Nanobody design against an Amnibacterium metalloprotease

The target was a metalloprotease from Amnibacterium, possibly just one domain of it: MSVLRVVVTRSGGFAGLTATTEVDDPDEAERITEAVHRAAGSPAGNRRDDFVYEFTIVTTTETEHVELTGAQVPAEVRARLR

The starting nanobody, numbered sequentially along its chain, was: QVQLVESVGGLVQPGDSLRLSCAASGPTFSNLSMAWFRQVPGKEREFVSHITRLGFPLYADSVEGRFTISRDSAKRTVYLQMNTLAPEDTAAYYCAASSRRIVRIENTESYDSWGQGTLVTVSS

Predicted complex (target, then binder):
Amino acid sequence: MSVLRVVVTRSGGFAGLTATTEVDDPDEAERITEAVHRAAGSPAGNRRDDFVYEFTIVTTTETEHVELTGAQVPAEVRARLR
Amino acid sequence: QVQLVESVGGLVQPGDSLRLSCAASGPTFSNLSMAWFRQVPGKEREFVSHITRLGFPLYADSVEGRFTISRDSAKRTVYLQMNTLAPEDTAAYYCAASSRRIVRIENTESYDSWGQGTLVTVSS
């Protein structure tokens, strides 16, 4: 199973605006997926900001949807949305 | 505990359109991702479409371009607009919901709540 791409959607802030980015580089998509799975294995924690992050992880065999709070998202992933 | 109620399906002709709705009651609708599955007798439930909590739509290859999933938070309802229907779309259609943070979209076991199902028949 190889990660083909990851779509990241951030929602929240003013008026519930969304931002979306797609990660198509396989090495980067795999790194992000690993970080997302590691974060999702921890307690969700309290919500520290207004943003919710959705990850759509497309692999050769399945599609996985993961939701994280901003506190759970690695800084380098958040930087790609800005 | 979430209850899901699908609209009445129907009997239609090939090439027709039909819109299904699924009303959700119980806990906050905004915490749910939603999906449609379908089942032909003697076969497993087949993934049709999924919509995330934030409204991002996903489709099975067999329906992409013909079906559109959407959600309306004010009405606590998910819709499936089915266009260009063909006899192979004949099935019982089920609405499903998940409150989980990790959902394998095509996997029925990722969904915590299911509707009773509604029959859509496309005449041959």
């Amino acid at each position: 199973m190889s990660v083909l791409r990851v779509v990241v959607t951030r929602s929240g802030g003013f008026a519930g605006l969304t931002a979306t980015t797609e990660v198509d580089d396989p090495d980067e998509a795999e790194r992000i997926t690993e970080a997302v799975h590691r974060a999702a294995g921890s307690p969700a924690g309290n919500r520290r900001d207004d943003f919710v992050y959705e990850f759509t992880i497309v692999t050769t065999t399945e599609t996985e949807h993961v939701e994280l709070t901003g506190a759970q998202v690695p800084a380098e992933v958040r930087a790609r949305l800005r | 505990q979430v209850q899901l109620v699908e609209s009445v399906g129907g009997l239609v002709q090939p090439g027709d359109s039909l819109r299904l709705s699924c009303a959700a009651s119980g806990p906050t609708f905004s915490n749910l991702s939603m999906a449609w599955f379908r089942q032909v007798p003697g076969k497993e439930r087949e993934f049709v479409s999924h919509i995330t909590r934030l409204g991002f739509p996903l489709y099975a290859d067999s329906v992409e371009g013909r079906f559109t999933i959407s959600r309306d938070s004010a009405k606590r309802t998910v819709y499936l607009q089915m266009n260009t229907l063909a006899p192979e779309d004949t099935a019982a259609y089920y609405c499903a919901a998940s409150s989980r943070r990790i959902v394998r979209i095509e996997n029925t076991e990722s969904y915590d709540s299911w509707g009773q199902g509604t029959l859509v028949t496309v005449s041959s």

Every structure and binding effect described here came from computation rather than measurement.

The first candidate put glutamate in place of Thr52, in the nanobody's CDR2, and the calculation strongly favored it. Threonine had hydrogen-bonded to target Glu54 and packed against it and His65. Glutamate kept the packing and made hydrogen bonds to target Thr56 and His65, which apparently outweighed bringing a negative charge close to Glu54. This design became the parent, the one on which further changes were made.

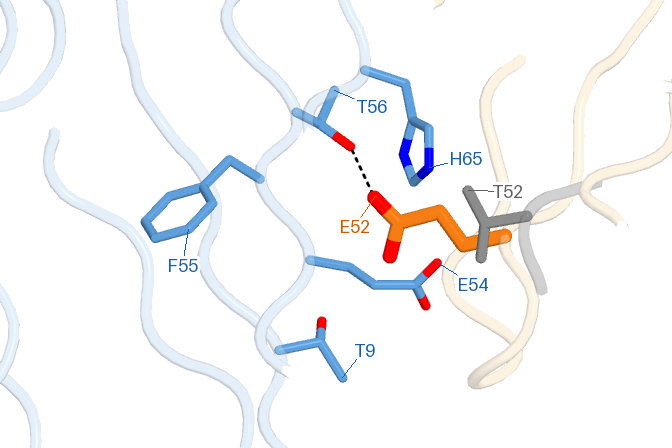
Glutamate in place of Thr52 near target Glu54, Thr56 and His65, with the old side chain gray, the new one orange and target residues blue. Dashes in these pictures mark polar contacts in a single prediction; the description keeps to bonds found in a majority of the models.

Valine in place of Phe56, also in CDR2, was strongly disfavored. The phenyl ring had rested on target Val7 and Thr56, and with valine no reliable binding pose emerged. A short side chain probably could not cover that patch of strand surface.

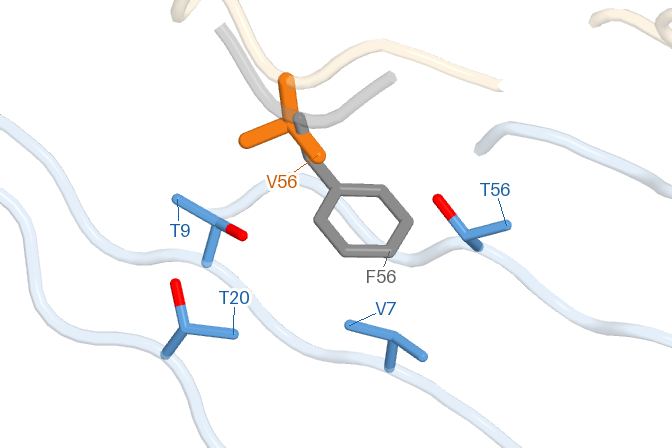
Valine in place of Phe56, with target Val7, Thr20 and Thr56.

Next came tyrosines in place of Arg101 and Arg104 in CDR3, a pair the calculation heavily disfavored. Arg101 had paired its backbone with target Glu67, and Arg104 had lain against Glu62. The candidate had no dependable pose. Removing positive charges beside an acidic strand may have hurt, but neither change was tested alone.

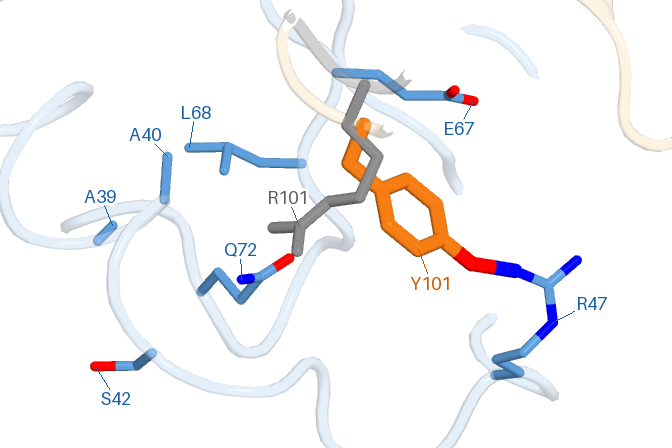
Tyrosine in place of Arg101, with target Ala40, Ser42 and Glu67.

Lysine in place of Arg101, with isoleucine in place of Val103, was favored. Lysine preserved the backbone hydrogen bond to target Glu67 and added packing and a salt bridge there. Isoleucine, like valine, bonded through its backbone to target His65 and packed on it. The salt bridge was a plausible source of the gain, though the changes came together. Both were carried forward.

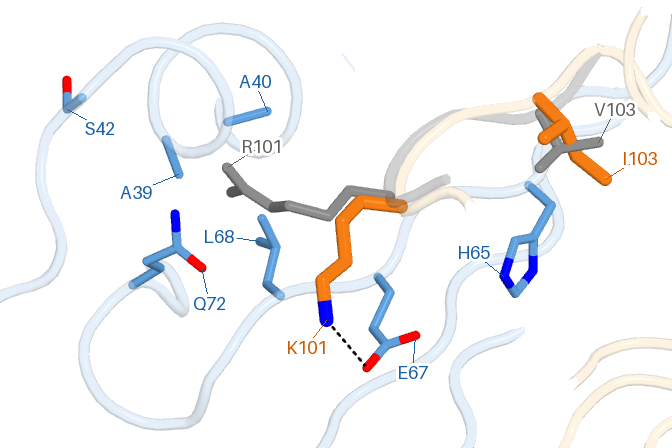
Lysine in place of Arg101 and isoleucine in place of Val103, with target His65 and Glu67.

Asparagine in place of Arg100 and glutamate in place of Ile105, both in CDR3, were together strongly disfavored. Arg100 had only grazed target His65, whereas Ile105 had paired its backbone with Thr63 and packed along Thr63, Glu64 and His65. No convincing pose remained. Lost packing or a more negative loop facing an acidic surface could have been responsible.

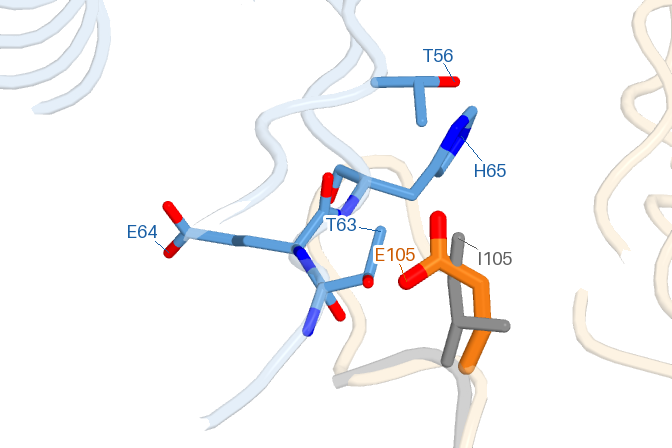
Glutamate in place of Ile105, laid onto the parent's pose, with target Thr63, Glu64 and His65.

With isoleucine in place of Leu54 in CDR2, the candidate was disfavored by a wide margin. Leucine had spread over target Thr9, Arg10, Ser11 and Glu54, with a backbone hydrogen bond to Glu54. Isoleucine touched only Ser11. The two are equal in size, so branching next to the backbone may have been the trouble.

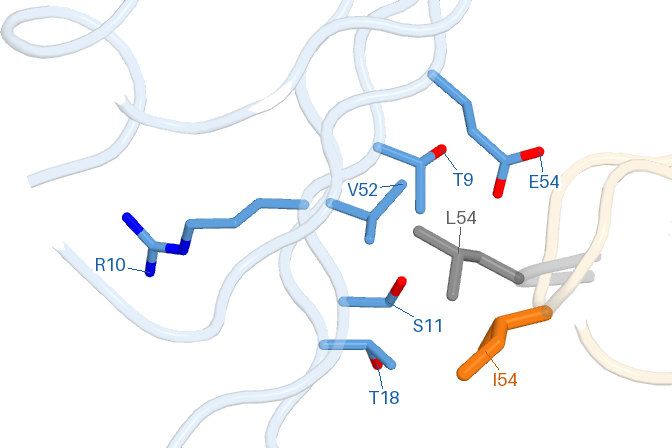
Isoleucine in place of Leu54, with target Thr9, Ser11 and Glu54.

The calculation strongly disfavored valine in place of Phe56 combined with valine in place of Ile102. In CDR3, Val102 packed on target Glu64 and Val66 just as isoleucine had. Val56, however, held no lasting contact where the ring had covered Val7, Thr20 and Thr56. Since Val56 had already fared badly alone, it was the likelier cause.

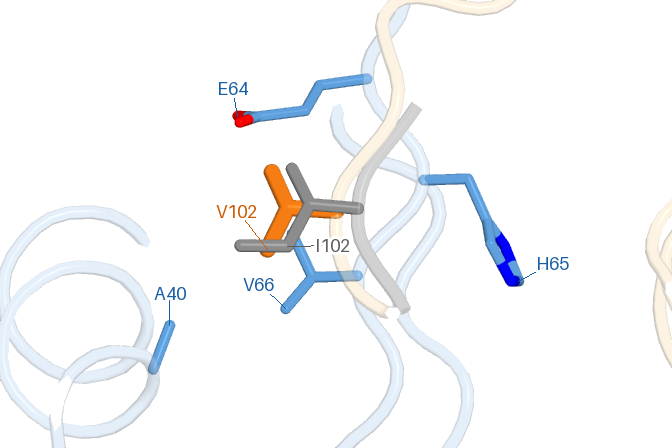
Valine in place of Ile102, with target Ala40, Glu64 and Val66.

Alanine in place of Leu54 was neither favored nor disfavored, and the parent stayed. Leucine's packing disappeared, but the backbone hydrogen bond to target Glu54 survived, and the nanobody's Glu52 gained a bond to target Thr9. Leucine's bulk thus seemed dispensable, suggesting that isoleucine had suffered from its shape more than from lost packing.

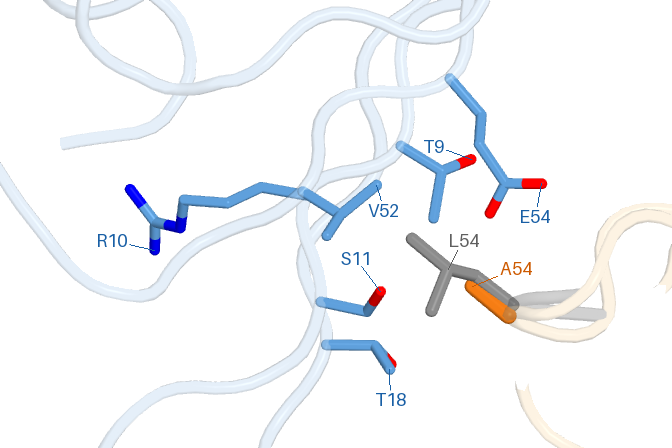
Alanine in place of Leu54, with target Thr9, Ser11 and Glu54.

Phenylalanine in place of Leu58, in CDR2, was sharply disfavored. Leucine had touched target Thr63, while the ring settled on Val7 and Thr56. Meanwhile the nanobody's Phe56 lost contact with target Thr56, and its Glu52 and Ile105 lost their hydrogen bond and packing, respectively, with His65. The larger side chain may have crowded its neighbors.

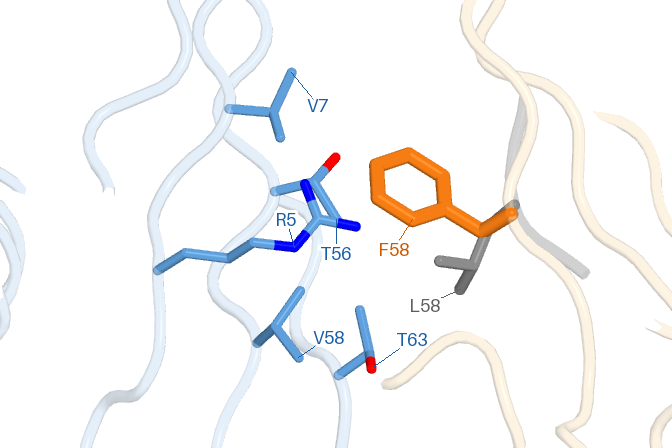
Phenylalanine in place of Leu58, with target Val7, Thr56 and Thr63.

The calculation favored lysine in place of Ser33, in CDR1. Serine had made no persistent contact with the target. Lysine reached across to pack on His65 and form a salt bridge with Glu67, a glutamate already engaged by the nanobody's Arg53 and Lys101. Length and positive charge appeared to suit this spot, and the candidate became the parent.

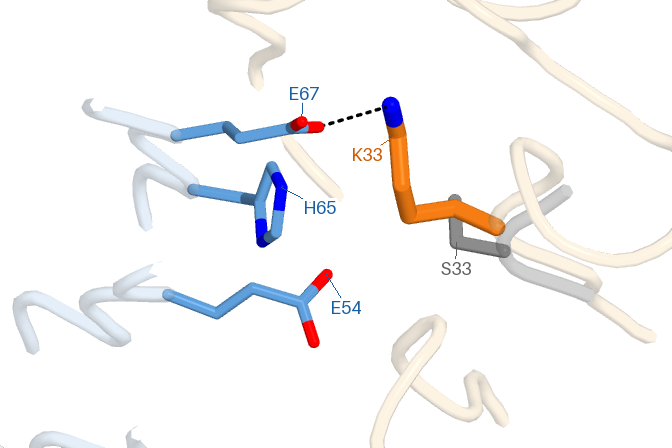
Lysine in place of Ser33, with target Glu54, His65 and Glu67.

Next door, phenylalanine in place of Met34 left the calculation indifferent and was not kept. Neither residue made steady contact with the target, as expected at a position that usually points into a nanobody's core.

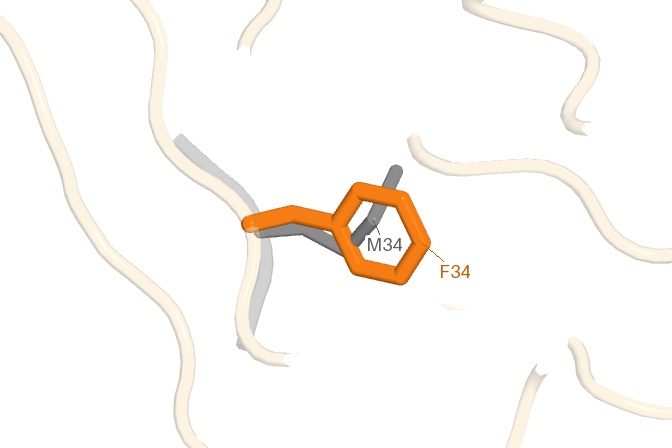
Phenylalanine in place of Met34, with no target residue near enough to draw.

Isoleucine in place of Leu54, now on the parent carrying Lys33, was again strongly disfavored. This time it kept the backbone bond to target Glu54 and packed on Thr9, Ser11 and Glu54, but missed Arg10, Thr18 and Val52. The nanobody's Glu52 also lost its bond to target His65. Because alanine had been tolerated with less packing, these contacts did not fully explain the penalty.

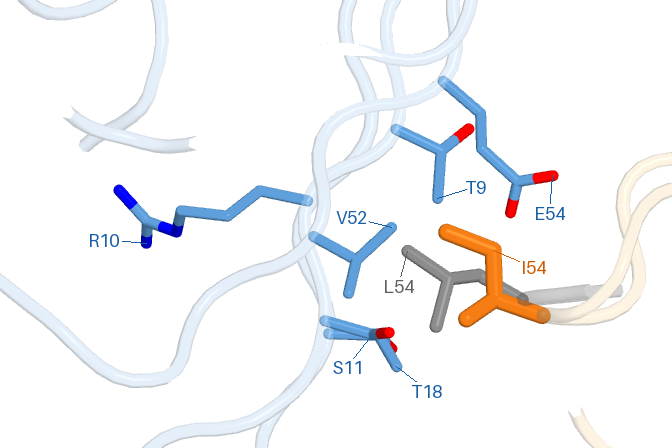
Isoleucine in place of Leu54, with target Thr9, Ser11, Thr18, Val52 and Glu54.

Leucine in place of Phe56 was disfavored, though less severely than valine had been. It still reached target Val7 but no longer touched Thr20. Being hydrophobic was apparently not enough, and the breadth of the ring seemed to matter.

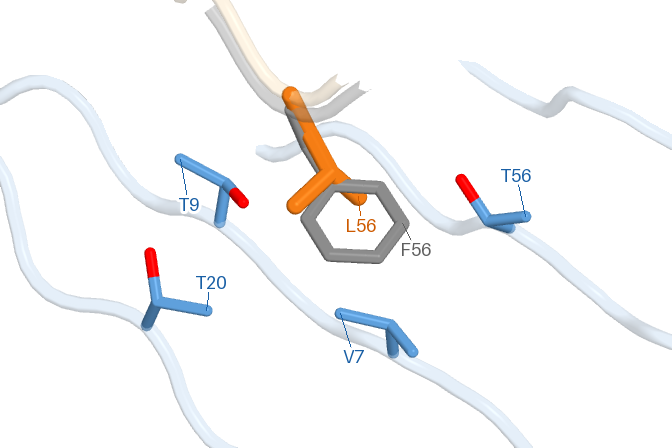
Leucine in place of Phe56, with target Val7 and Thr20.

Restoring valine in place of Ile103 made essentially no difference to the calculation, so isoleucine stayed. Both residues packed on target His65 and paired with its backbone. This pointed to Lys101 as the probable source of the earlier joint gain.

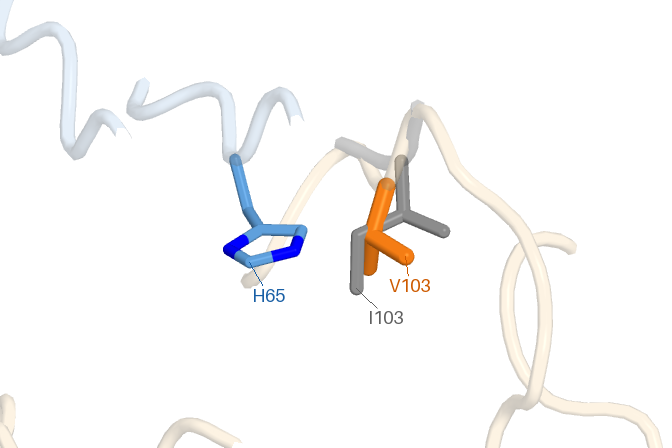
Valine in place of Ile103, with target His65.

Alanine in place of Leu54 together with valine in place of Leu58 came out about level with the parent, which was retained. Ala54 kept only the backbone bond to target Glu54, and Val58 left Thr63 and just brushed Thr56. The nanobody's Glu52 traded its bonds to target Thr56 and His65 for one to Thr9. Smaller side chains seemed tolerable here, and Glu52 appeared able to switch partners.

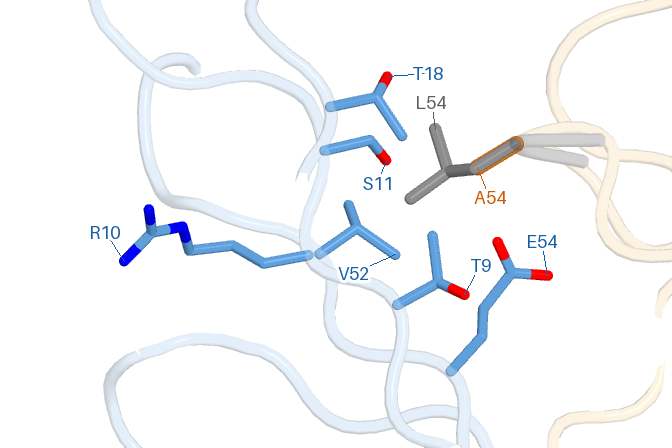
Alanine in place of Leu54, with target Thr9, Ser11, Thr18 and Glu54.

Glutamate in place of Leu54, paired with tyrosine in place of Phe56, was disfavored by the calculation. Tyrosine preserved the ring's contacts with target Val7 and Thr20. The new glutamate kept the backbone bond to the target's own Glu54 but packed only on Ser11, and the nanobody's Glu52 shifted its bond from target His65 to Thr9. Another negative charge near target Glu54 may have been costly, although the tyrosine could not be ruled out.

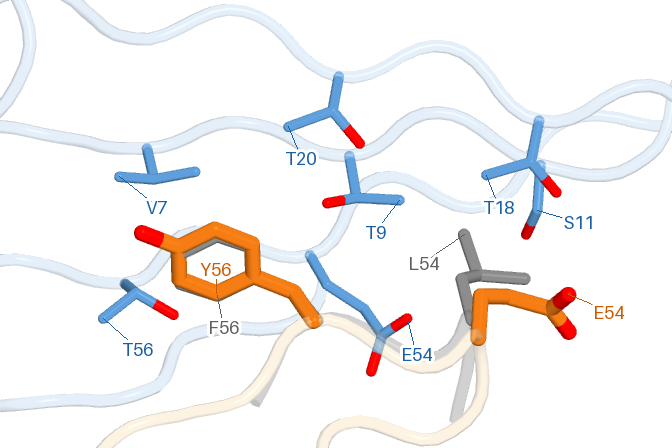
Glutamate in place of Leu54 and tyrosine in place of Phe56, with target Val7, Ser11, Thr20 and Glu54.

The best design carried Lys33, Glu52, Lys101 and Ile103, had a confidently predicted interface, and was strongly favored over the start: QVQLVESVGGLVQPGDSLRLSCAASGPTFSNLKMAWFRQVPGKEREFVSHIERLGFPLYADSVEGRFTISRDSAKRTVYLQMNTLAPEDTAAYYCAASSRKIIRIENTESYDSWGQGTLVTVSS

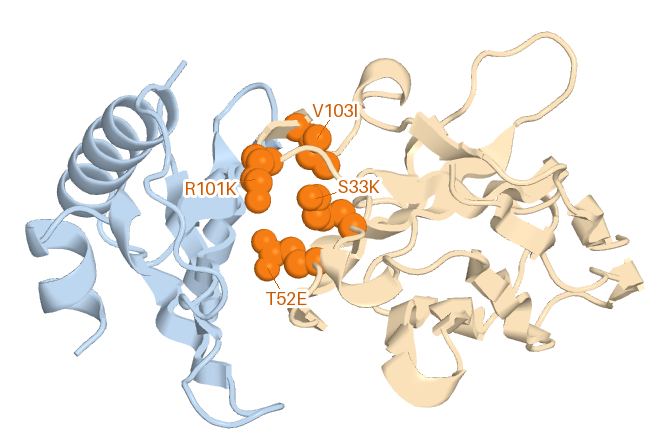
The final complex, with the target pale blue, the nanobody pale orange and the side chains that differ from the start as orange spheres.

Taken together, the predictions favored a binder whose CDR3 backbone paired with the target strand at Thr63, His65 and Glu67. Along that loop the best design had aliphatic side chains at 102, 103 and 105, with valine as good as isoleucine at 103. Positive charges met the strand's glutamates: nanobody Lys33, Arg53 and Lys101 at target Glu67, and Arg104 at Glu62. In CDR2, the predictions favored glutamate at 52, within reach of target Thr56 and His65, phenylalanine at 56 over target Val7 and Thr20, and leucine or alanine at 54 with its backbone bonded to target Glu54. They argued against isoleucine at 54, valine or leucine at 56 and phenylalanine at 58. Less certainly, since these changes came in pairs, they also argued against stripping positive charge from CDR3 or putting glutamate at nanobody positions 54 or 105.